Designing an antibody Fv against a MoaD/ThiS family protein

The target is a MoaD/ThiS family protein from Pseudomonadota: MNDATATDNNVTISIRLFGAFRQFGDDSTVTVTLPGNAQVRDVREALKAHYAGDDNALALLKASAFATDQAVLDDDDSLPEGEPLSILPPVCGG

The starting Fv, numbered sequentially along each chain: VH: DVKLVESGGGLVKLGGSLKLSCAASGFQFWFILESWVRQTPEKRLELVATILIGLIPRYHPDTMKGRFTISRDNAKNTLYLQMSSLKSEDTALYYCARPQVPGGGRTEYWGQGTTLTVSS VL: DVVMTQTPLSLPVSLGDPASISCRSSQSGSNKDGYRRRHWYLQKPGQSPKLLIYKVSNKASGVPDKFSGSGSGTDFTLKISRVEAEDQGVYFCSQDHLNQETFGGGTKLEIK

In silico complex, binder last:
């Protein structure tokens, strides 16, 4: 007699798009699915896959940082619990 | 080349108000994190306020009592610190500062500072 | 809440000698993240502070190899292998937690 033992430990993470990222689609967020122990670098990699084929979006992604409402995160940080996650591009030009 | 230039300092009486400005030029990064850091006459450095572009401002606990307000004018690429109910402890050299972008969390760019003196 | 204790407060050093500055944070490991970052800054006379070392041991751009950082937990250290006149100034440690940075009281390094 088998118990149902499978647990989906993946999380769905919505990334709020700011600045020039909003030009690559109509939505204000992008949603990715990652393991529950994911780091910020895993979000960046998932967004690379999401924007595959769009060289402008990929270039912007490389130059952008992730943040919560409380702090700017480094790639080796754990994902925030219970807080929104945003991607903040640099604003280039004078 | 990013330059940060603070202005607006001066002599103000206890209880008075003053607005500081920090103009940024070079690359116009509304970047991610901008801060006011002050250096007291005893040379101690204290974070005063922090703003994340497009997000909620954050304040050092002392300023959370409504005396200071950090804000930006994105069109002018200028950071502001509105200060009111000034106390002698607010006498300091005020720097605007921001981290290297991207890579937040550390303060890499500093202006030259503007001096606030609060007198009785 | 965080208190950063730097020692020594004053550091007279002979030209060419090594120097070591210590920093201790009042707050350690009750935090659930690796967001606590530890930095070192140098403020030369008449100048603004400049970043030397970030995240304990990483040298900022343009910082000479004579500067090194180390530490873990509540304690971290800046070392200068050979002090030169241009190294004079006030050294600050800091802890950055969720972009709330607290600075140490400073160490004034002077050639004696």
């Amino acid at each position: 007699m088998n118990d149902a033992t499978a647990t989906d430990n993946n999380v769905t993470i919505s990334i709020r798009l700011f600045g020039a990222f909003r030009q690559f689609g109509d939505d204000s967020t992008v949603t990715v699915t990652l393991p529950g122990n994911a780091q910020v670098r895993d979000v960046r990699e998932a967004l690379k896959a999401h924007y595959a084929g769009d060289d402008n979006a990929l270039a912007l992604l490389k130059a952008s940082a992730f943040a919560t409402d409380q702090a700017v995160l480094d790639d080796d940080d754990s994902l925030p619990e219970g807080e929104p996650l945003s991607i903040l591009p640099p604003v280039c030009g004078g | 080349d990013v330059k940060l230039v603070e202005s607006g300092g001066g002599l103000v009486k206890l209880g008075g108000s003053l607005k500081l400005s920090c103009a940024a030029s070079g690359f116009q990064f509304w970047f991610i994190l901008e801060s006011w850091v002050r250096q007291t006459p005893e040379k101690r450095l204290e974070l005063v306020a922090t703003i994340l572009i497009g997000l909620i401002p954050r304040y050092h606990p002392d300023t959370m009592k409504g005396r200071f307000t950090i804000s930006r004018d994105n069109a002018k690429n200028t950071l502001y610190l509105q200060m009111s109910s000034l106390k002698s402890e607010d006498t300091a050299l005020y720097y605007c500062a921001r981290p290297q972008v991207p890579g937040g969390g550390r303060t890499e760019y500093w202006g030259q500072g503007t001096t606030l003196t609060v007198s009785s | 809440d965080v208190v950063m204790t730097q020692t020594p407060l004053s550091l007279p050093v002979s030209l060419g000698d090594p120097a070591s500055i210590s920093c201790r944070s009042s707050q350690s490991g009750s935090n659930k993240d690796g967001y606590r970052r530890r930095h070192w800054y140098l403020q030369k006379p008449g100048q603004s502070p400049k970043l030397l070392i970030y995240k304990v041991s990483n040298k900022a751009s343009g910082v000479p190899d004579k500067f090194s950082g180390s530490g873990s937990g509540t304690d971290f250290t800046l070392k200068i292998s050979r002090v030169e006149a241009e190294d004079q100034g006030v050294y600050f440690c800091s802890q950055d937690h969720l972009n709330q940075e607290t600075f140490g009281g400073g160490t004034k390094l002077e050639i004696k």

Every structure and binding outcome here is a computer prediction, not a measurement.

Step 1. Problem: Heavy-chain Trp30 rests on target Val91 and heavy-chain Leu52 on target Val72. Light-chain Asp96 has no stable contact, while light-chain Asn99 touches target Ala71 and Val72, hydrogen-bonding to the latter's backbone. How do heavy-chain p.Trp30His/p.Leu52Ile and light-chain p.Asp96Tyr/p.Asn99Leu affect the bound state? Solution: Its predicted stability is essentially unaltered, so the starting design remains the current lead. The Fv shifts, with His30 against target Pro90 and Cys92 and Leu99 against target Gln70 and Ala71. A new backbone bond from heavy-chain Phe31 to target Val91 may offset the bond lost with Asn99.

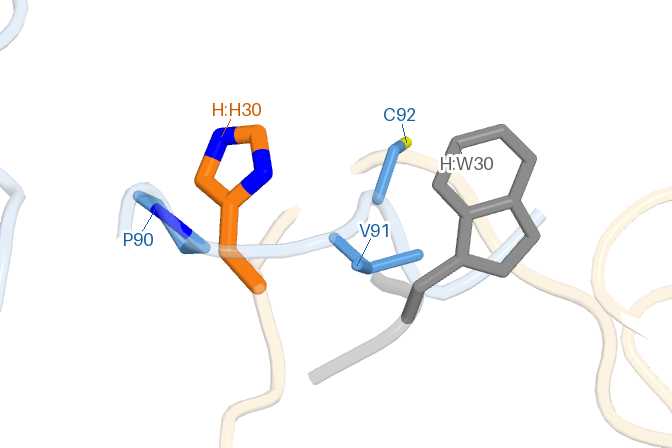
Heavy-chain p.Trp30His near target Pro90, Val91 and Cys92, with the old binder laid onto the new pose; close-ups show old side chains gray, new ones orange and target residues blue. Dashes in these pictures mark polar contacts in a single prediction; some don't hold up in repeat predictions, and the text doesn't count them.

Step 2. Problem: Light-chain Tyr35 lies against target Leu73 and Asp77, and light-chain Leu98 against target Ala71. What is the binding consequence of light-chain p.Tyr35His/p.Leu98Asp/p.Asn99Tyr with heavy-chain p.Leu52Ile? Solution: Predicted binding is reduced, and the lead stands. No reliable pose emerges. Adding a carboxylate near an acidic target loop could hurt, as could losing Asn99, but the causes cannot be separated.

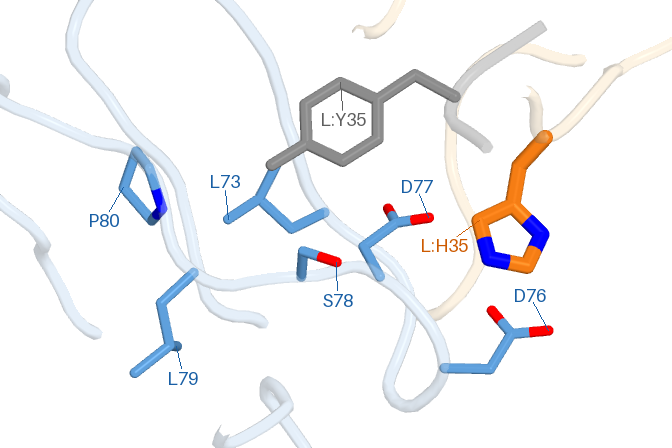
Light-chain p.Tyr35His near target Leu73 and Asp77, with the variant laid onto the earlier pose.

Step 3. Problem: Heavy-chain Gln28 grazes target Cys92 and Gly93, heavy-chain Ile32 meets target Leu88, and heavy-chain Arg58 hydrogen-bonds to the backbone of target Gln70. Light-chain Gly34 brushes target Asp77. Do heavy-chain p.Gln28Ser/p.Ile32Leu/p.Arg58Pro and light-chain p.Gly34Leu tighten or loosen binding? Solution: Seemingly neither, in the prediction, so the lead is kept. In a shifted pose, Leu32 still meets target Leu88, while Ser28 and Pro58 hold nothing. Leu34 gains nonpolar contact with target Ala71 and Leu73, perhaps compensating.

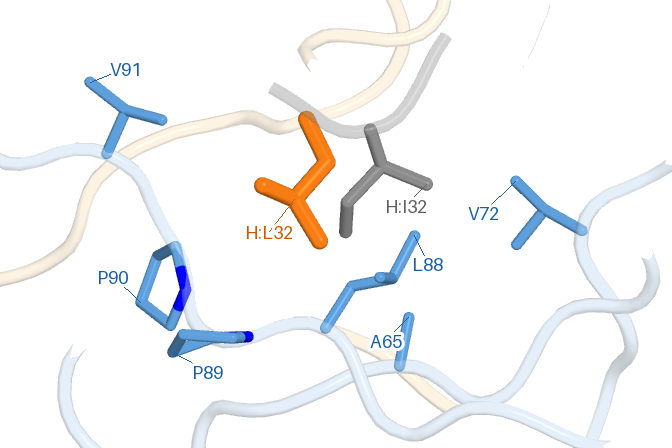
Heavy-chain p.Ile32Leu near target Ala65, Val72 and Leu88.

Step 4. Problem: Light-chain Asn99, in CDR-L3, holds the target loop at Ala71 and Val72. Does p.Asn99Ser compromise binding relative to the current lead? Solution: Yes, predicted binding suffers, and the mutation is dropped. The model cannot place this variant confidently. Serine can hydrogen-bond too, but may be too short to reach the backbone of target Val72.

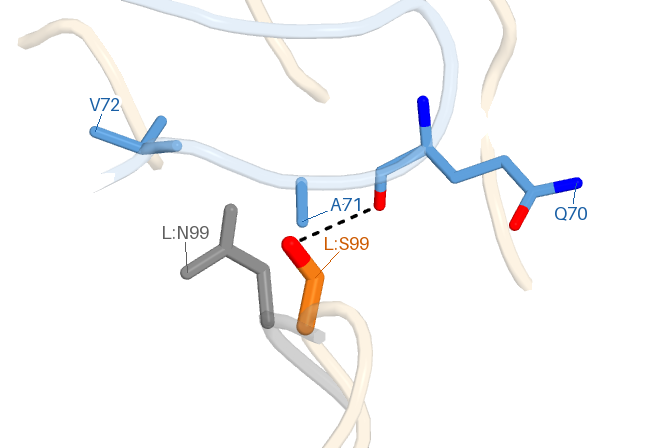
Light-chain p.Asn99Ser near target Gln70, Ala71 and Val72.

Step 5. Problem: Heavy-chain Trp30 sits on target Val91, and heavy-chain Gly54 has no lasting contact. Light-chain Gly34 skims target Asp77, and light-chain Arg37 forms salt bridges with target Asp74 and Asp77. Is affinity gained or lost with heavy-chain p.Trp30Ser/p.Gly54Ile and light-chain p.Gly34Ala/p.Arg37Lys? Solution: Predicted affinity is gained, and all four mutations enter the current lead. Ile54 reaches target Phe18, and Lys37 keeps both salt bridges. Ser30 only grazes the target, Ala34 makes no steady contact, and heavy-chain Pro102 picks up target Ser64. New packing with the charge pairs preserved may help, though no single mutation can be credited.

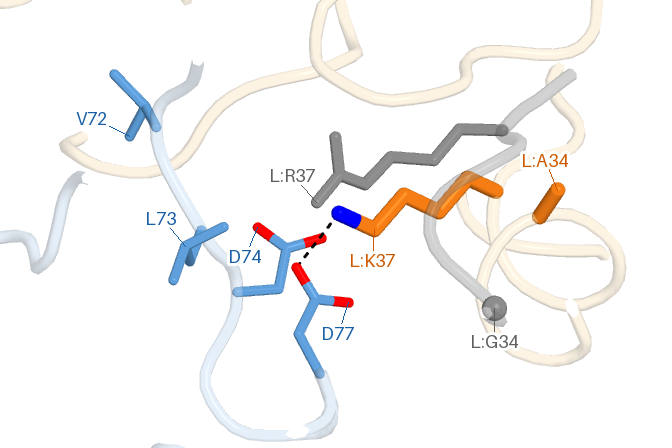
Light-chain p.Arg37Lys/p.Gly34Ala near target Asp74 and Asp77.

Step 6. Problem: Light-chain Asn99 still touches target Ala71 and bonds to the backbone of target Val72. What happens to binding if p.Asn99Leu is introduced alone? Solution: Predicted binding decreases, with no dependable pose, and Asn99 stays. Leucine is similar in size, but its side chain cannot hydrogen-bond. The accompanying mutations in step 1 may have masked that cost.

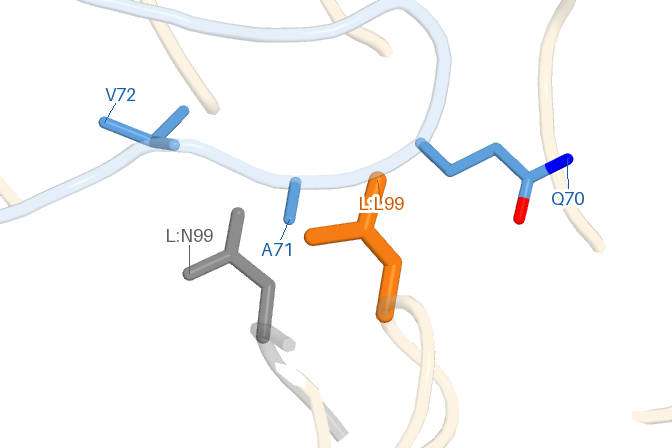
Light-chain p.Asn99Leu near target Gln70, Ala71 and Val72.

Step 7. Problem: Heavy-chain Ile54, in CDR-H2, leans on target Phe18. How would you characterise the impact of p.Ile54Glu on the bound state? Solution: The modelled bound state is about as stable as before, and the lead keeps Ile54. Glu54 finds no steady partner, and heavy-chain Pro102 leaves target Ala65. The Phe18 contact therefore seems dispensable, which argues against it explaining step 5 alone.

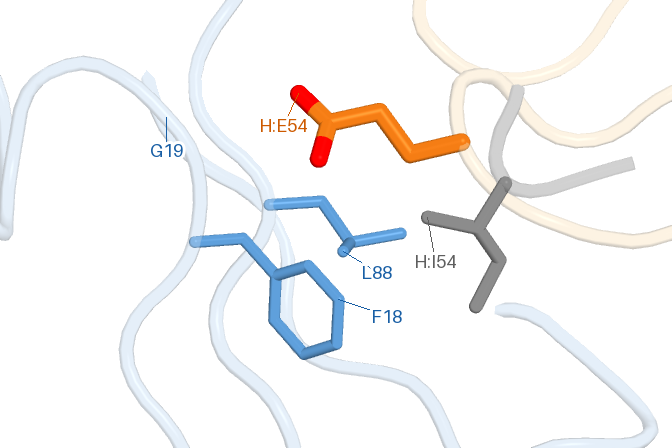
Heavy-chain p.Ile54Glu near target Phe18, Gly19 and Leu88.

Step 8. Problem: Heavy-chain Pro99, at the base of CDR-H3, has no persistent target contact. What does p.Pro99Arg mean for binding? Solution: Predicted binding is enhanced, and Arg99 joins the current lead. It makes no steady contact either, but the Fv moves. Heavy-chain Phe31 now packs against target Ala65 and Leu88, both in strands, and heavy-chain Val101 against target Val72. Meanwhile, heavy-chain Pro102 leaves target Ser64 and light-chain Lys37 loses target Asp74. The benefit looks indirect: removing proline may free the loop, or the positive charge may suit this acidic surface.

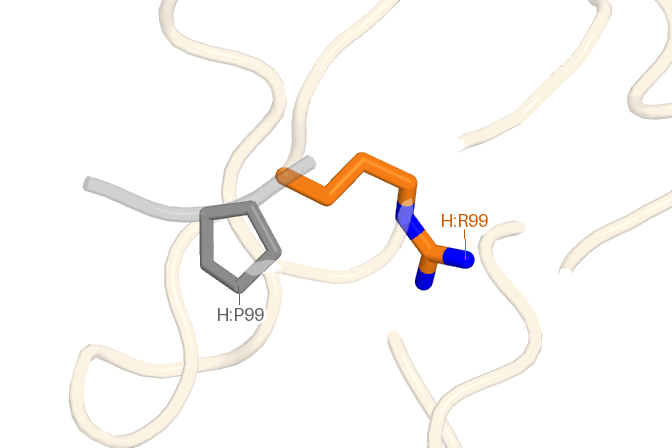
Heavy-chain p.Pro99Arg, with no target residue close enough to draw.

Step 9. Problem: Heavy-chain Ile53 touches target Val91, heavy-chain Val101 touches target Val72, and heavy-chain Arg58 bonds to the backbone of target Asp69 and Gln70. Light-chain Asp33 hydrogen-bonds to target Ser78 but sits near the like-charged target Asp77. Is binding tightened or loosened by heavy-chain p.Ile53Pro/p.Arg58His/p.Val101Ala and light-chain p.Asp33Trp? Solution: Neither, by the look of the prediction, and the lead holds. Of the four, only Ala101 keeps contact, and light-chain Arg36 loses its salt bridge to target Asp76. Relieved repulsion and fresh packing in the shifted pose, including heavy-chain Leu55 on target Phe18, may balance the losses.

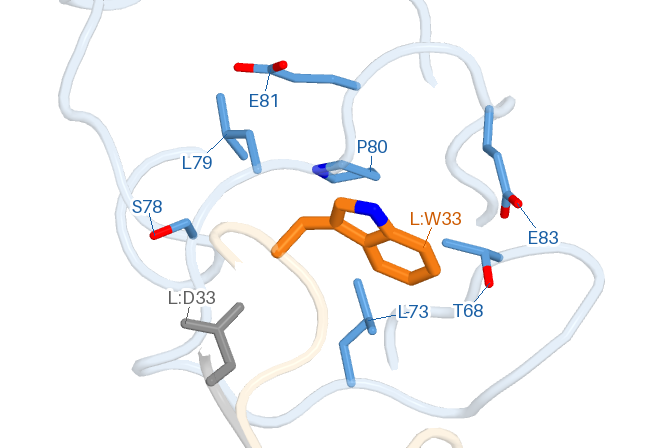
Light-chain p.Asp33Trp near target Leu73, Ser78 and Pro80, with the old binder laid onto the new pose.

Step 10. Problem: In CDR-H2, heavy-chain Leu52 just reaches target Val72, and heavy-chain Ile53 rests on target Val91. Does p.Leu52Ile/p.Ile53Phe compromise binding? Solution: No, it is a predicted improvement, and both mutations are carried forward. Phe53 spans target Leu88, Pro89 and Val91, while Ile52 remains marginal. Heavy-chain Phe29, Ile54 and Pro102 gain contact with target Pro90, Phe18 and Asp75, respectively. A broad aromatic ring plausibly covers this nonpolar patch better, although the two mutations are not tested separately.

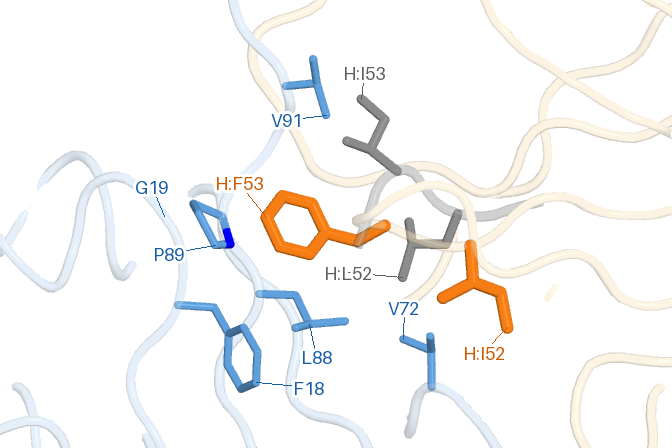
Heavy-chain p.Leu52Ile/p.Ile53Phe near target Val72, Leu88, Pro89 and Val91, with the old binder laid onto the new pose.

Step 11. Problem: Heavy-chain Phe31 contacts target Ser64, Ala65, Val72 and Leu88, and its backbone bonds to that of target Ala63. Heavy-chain Ile54 meets target Phe18, and light-chain Lys32 and Asp33 lie by target Ser78. Could you tell whether heavy-chain p.Phe31Gln/p.Ile54Val with light-chain p.Lys32Ser/p.Asp33Tyr gains or loses affinity? Solution: It loses a great deal of predicted affinity and is set aside. The pose changes, and only Tyr33 among the four finds a partner, target Pro80. Replacing the well-packed Phe31 ring with a polar amide is the likeliest cause, especially as positions 54 and 33 tolerated other changes.

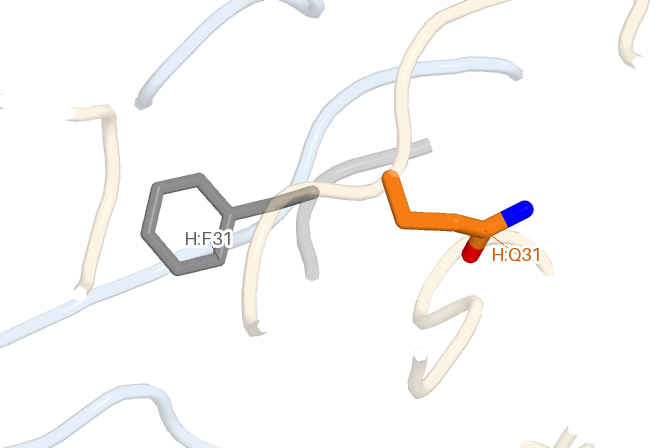
Heavy-chain p.Phe31Gln, with the old binder laid onto the new pose and no target residue close enough to draw.

Step 12. Problem: Heavy-chain Ser30 brushes target Ala63 and Pro90, while heavy-chain Ile56 has no stable contact. Heavy-chain Phe31 and light-chain Asn99 both touch target Val72. Suppose we introduce heavy-chain p.Ser30Glu/p.Phe31Pro/p.Ile56Asn and light-chain p.Asn99Leu: what happens? Solution: Predicted binding falls steeply, and the lead is unchanged. The Fv repositions, with Glu30 bonding backbone to backbone with target Val91, Pro31 disengaged and Leu99 on target Gln70. Proline offers neither an aromatic ring nor a backbone NH, so two anchors are probably lost together.

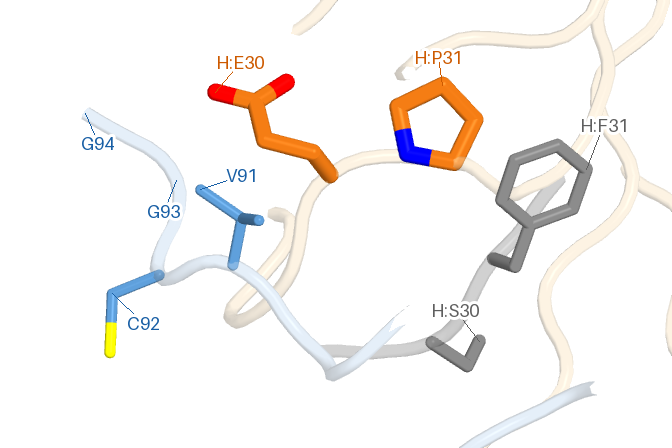
Heavy-chain p.Ser30Glu/p.Phe31Pro near target Val91, Cys92 and Gly93, with the old binder laid onto the new pose.

Step 13. Problem: Heavy-chain Val101 nestles against target Val72 and Leu73, and light-chain Leu98 against target Ala71. How do heavy-chain p.Val101Tyr and light-chain p.Leu98Lys affect the bound state? Solution: It is predicted to be destabilised, so neither is kept. Tyr101 meets target Ala65 and Val72, Lys98 moves to target Gln70, and heavy-chain Arg58 loses its bond to target Asp69. Extra bulk or charge at these nonpolar contacts may push the Fv out of position.

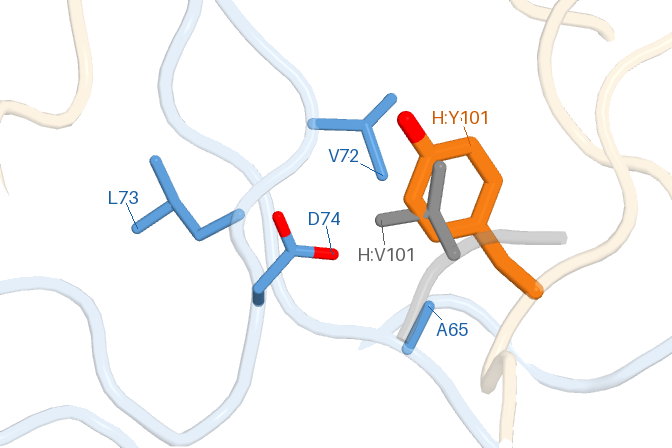
Heavy-chain p.Val101Tyr near target Ala65, Val72 and Leu73.

Step 14. Problem: Light-chain Asp33 bonds to the backbone of target Ser78 while crowding target Asp77, and light-chain Leu98 covers target Ala71. Summarise the binding consequence of p.Asp33Asn/p.Leu98Lys. Solution: Predicted binding is greatly reduced, and the lead stays. Asn33 disengages, Lys98 again sits by target Gln70, and heavy-chain Phe29 and Phe31 lose their hold on target Ala63. Any relief of repulsion seems outweighed. Lys98 is the common suspect here and in step 13, though never isolated.

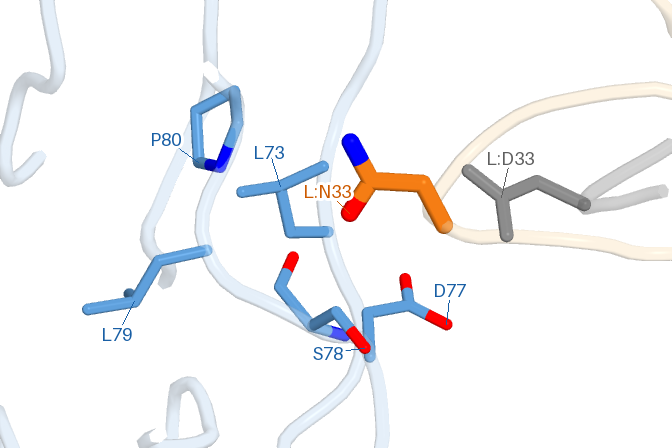
Light-chain p.Asp33Asn near target Asp77 and Ser78, with the old binder laid onto the new pose.

Step 15. Problem: In the current lead, light-chain Asn99 packs against target Ala71 and Val72 and retains its hydrogen bond. Does p.Asn99Leu tighten or loosen binding in this background? Solution: The model has it much loosened, and Asn99 is retained. Leu99 touches only target Gln70, and heavy-chain Phe31 loses target Ala63 and Ala65. This suggests that the amide helps orient the whole Fv.

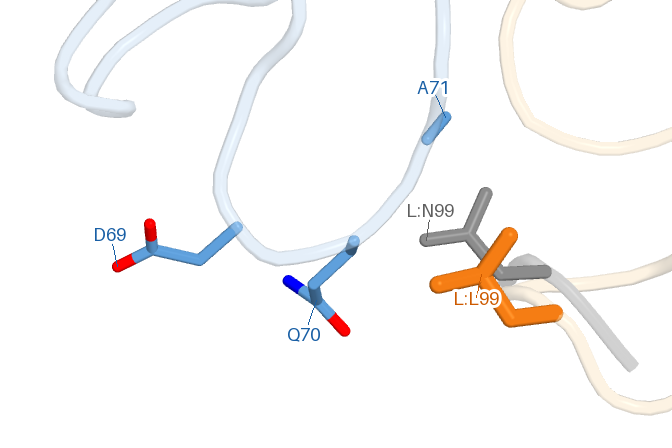
Light-chain p.Asn99Leu near target Asp69, Gln70 and Ala71, with the old binder laid onto the new pose.

Step 16. Problem: Heavy-chain Leu33 touches target Val72, heavy-chain Phe53 covers target Leu88, Pro89 and Val91, and heavy-chain Arg58 and light-chain Asn99 bond to the target's backbone. Do heavy-chain p.Leu33Ile/p.Phe53Thr/p.Arg58Ile and light-chain p.Asn99Phe compromise binding? Solution: Yes, severely in the prediction, and none is adopted. In an altered pose, Ile33 and Phe99 preserve the old packing, but Thr53 keeps only target Val91 and Ile58 disengages. Lost hydrogen bonds and reduced nonpolar coverage probably outweigh a new salt bridge from heavy-chain Arg99 to target Asp74.

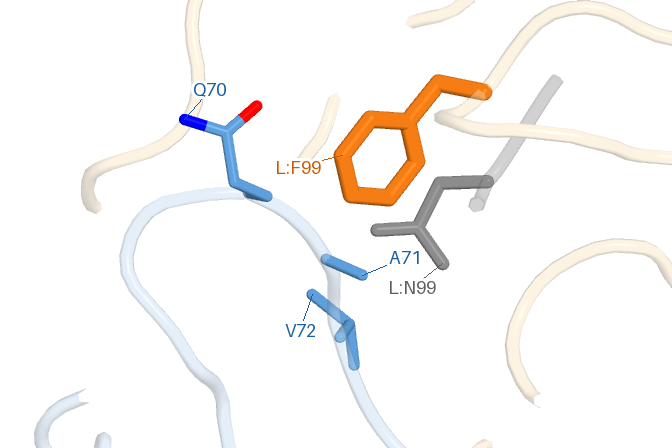
Light-chain p.Asn99Phe near target Gln70, Ala71 and Val72.

Step 17. Problem: Heavy-chain Ser30, in CDR-H1, makes only glancing contact with target Ala63 and Pro90. Would you expect p.Ser30Val to gain or lose affinity? Solution: Predicted affinity drops sharply, and Ser30 stays. Val30 packs against target Pro90, but the pose moves, heavy-chain Phe29 and Phe31 let go of target Ala63, and Phe31 also leaves target Val72. Size alone is a doubtful explanation, since the starting design has tryptophan here. Valine's branching next to the backbone may disturb the loop that presents both phenylalanines.

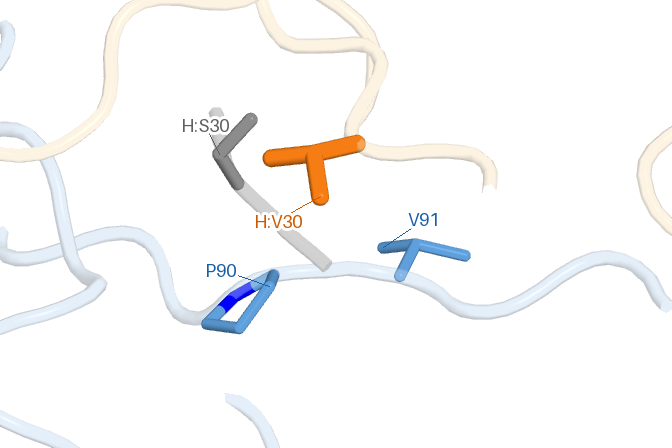
Heavy-chain p.Ser30Val near target Pro90 and Val91, with the old binder laid onto the new pose.

The best design overall comes from step 10, with a confidently modelled interface and far better predicted binding than the start. It carries heavy-chain p.Trp30Ser/p.Leu52Ile/p.Ile53Phe/p.Gly54Ile/p.Pro99Arg and light-chain p.Gly34Ala/p.Arg37Lys.

Its sequence is: VH: DVKLVESGGGLVKLGGSLKLSCAASGFQFSFILESWVRQTPEKRLELVATIIFILIPRYHPDTMKGRFTISRDNAKNTLYLQMSSLKSEDTALYYCARRQVPGGGRTEYWGQGTTLTVSS VL: DVVMTQTPLSLPVSLGDPASISCRSSQSGSNKDAYRKRHWYLQKPGQSPKLLIYKVSNKASGVPDKFSGSGSGTDFTLKISRVEAEDQGVYFCSQDHLNQETFGGGTKLEIK

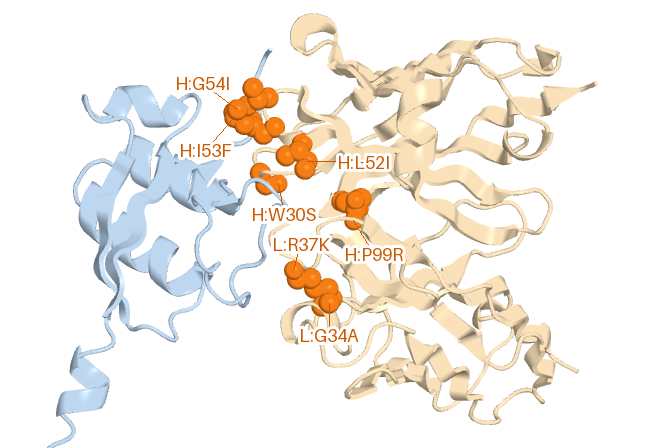
The final complex, with the target pale blue, the binder pale orange and side chains that differ from the start as orange spheres.

So what does this target want? The predictions favor aromatic cover for its nonpolar patch: heavy-chain Phe31 over target Ala65, Val72 and Leu88, heavy-chain Phe53 over target Leu88, Pro89 and Val91, and heavy-chain Phe29 beside target Ala63 and Pro90. Behind the interface, they prefer arginine to proline at heavy-chain 99.

Along the target loop from Ala71 to Leu73, they favor aliphatic side chains at heavy-chain 101 and light-chain 98 and, most clearly, the hydrogen-bonding amide of light-chain Asn99. The acidic stretch of target Asp74, Asp76 and Asp77 is met by the positive charges of light-chain Arg36, Lys37 and Lys55, while heavy-chain Gly103 and Gly104 offer backbone hydrogen bonds to target Asp74. Heavy-chain 54 and 58 appear more forgiving.

The predictions argue against replacing light-chain Asn99 or putting valine at heavy-chain 30. Less certainly, because these mutations only appear in combinations, they also discourage removing the rings at heavy-chain 31 and 53, enlarging heavy-chain 101 or placing a charge at light-chain 98.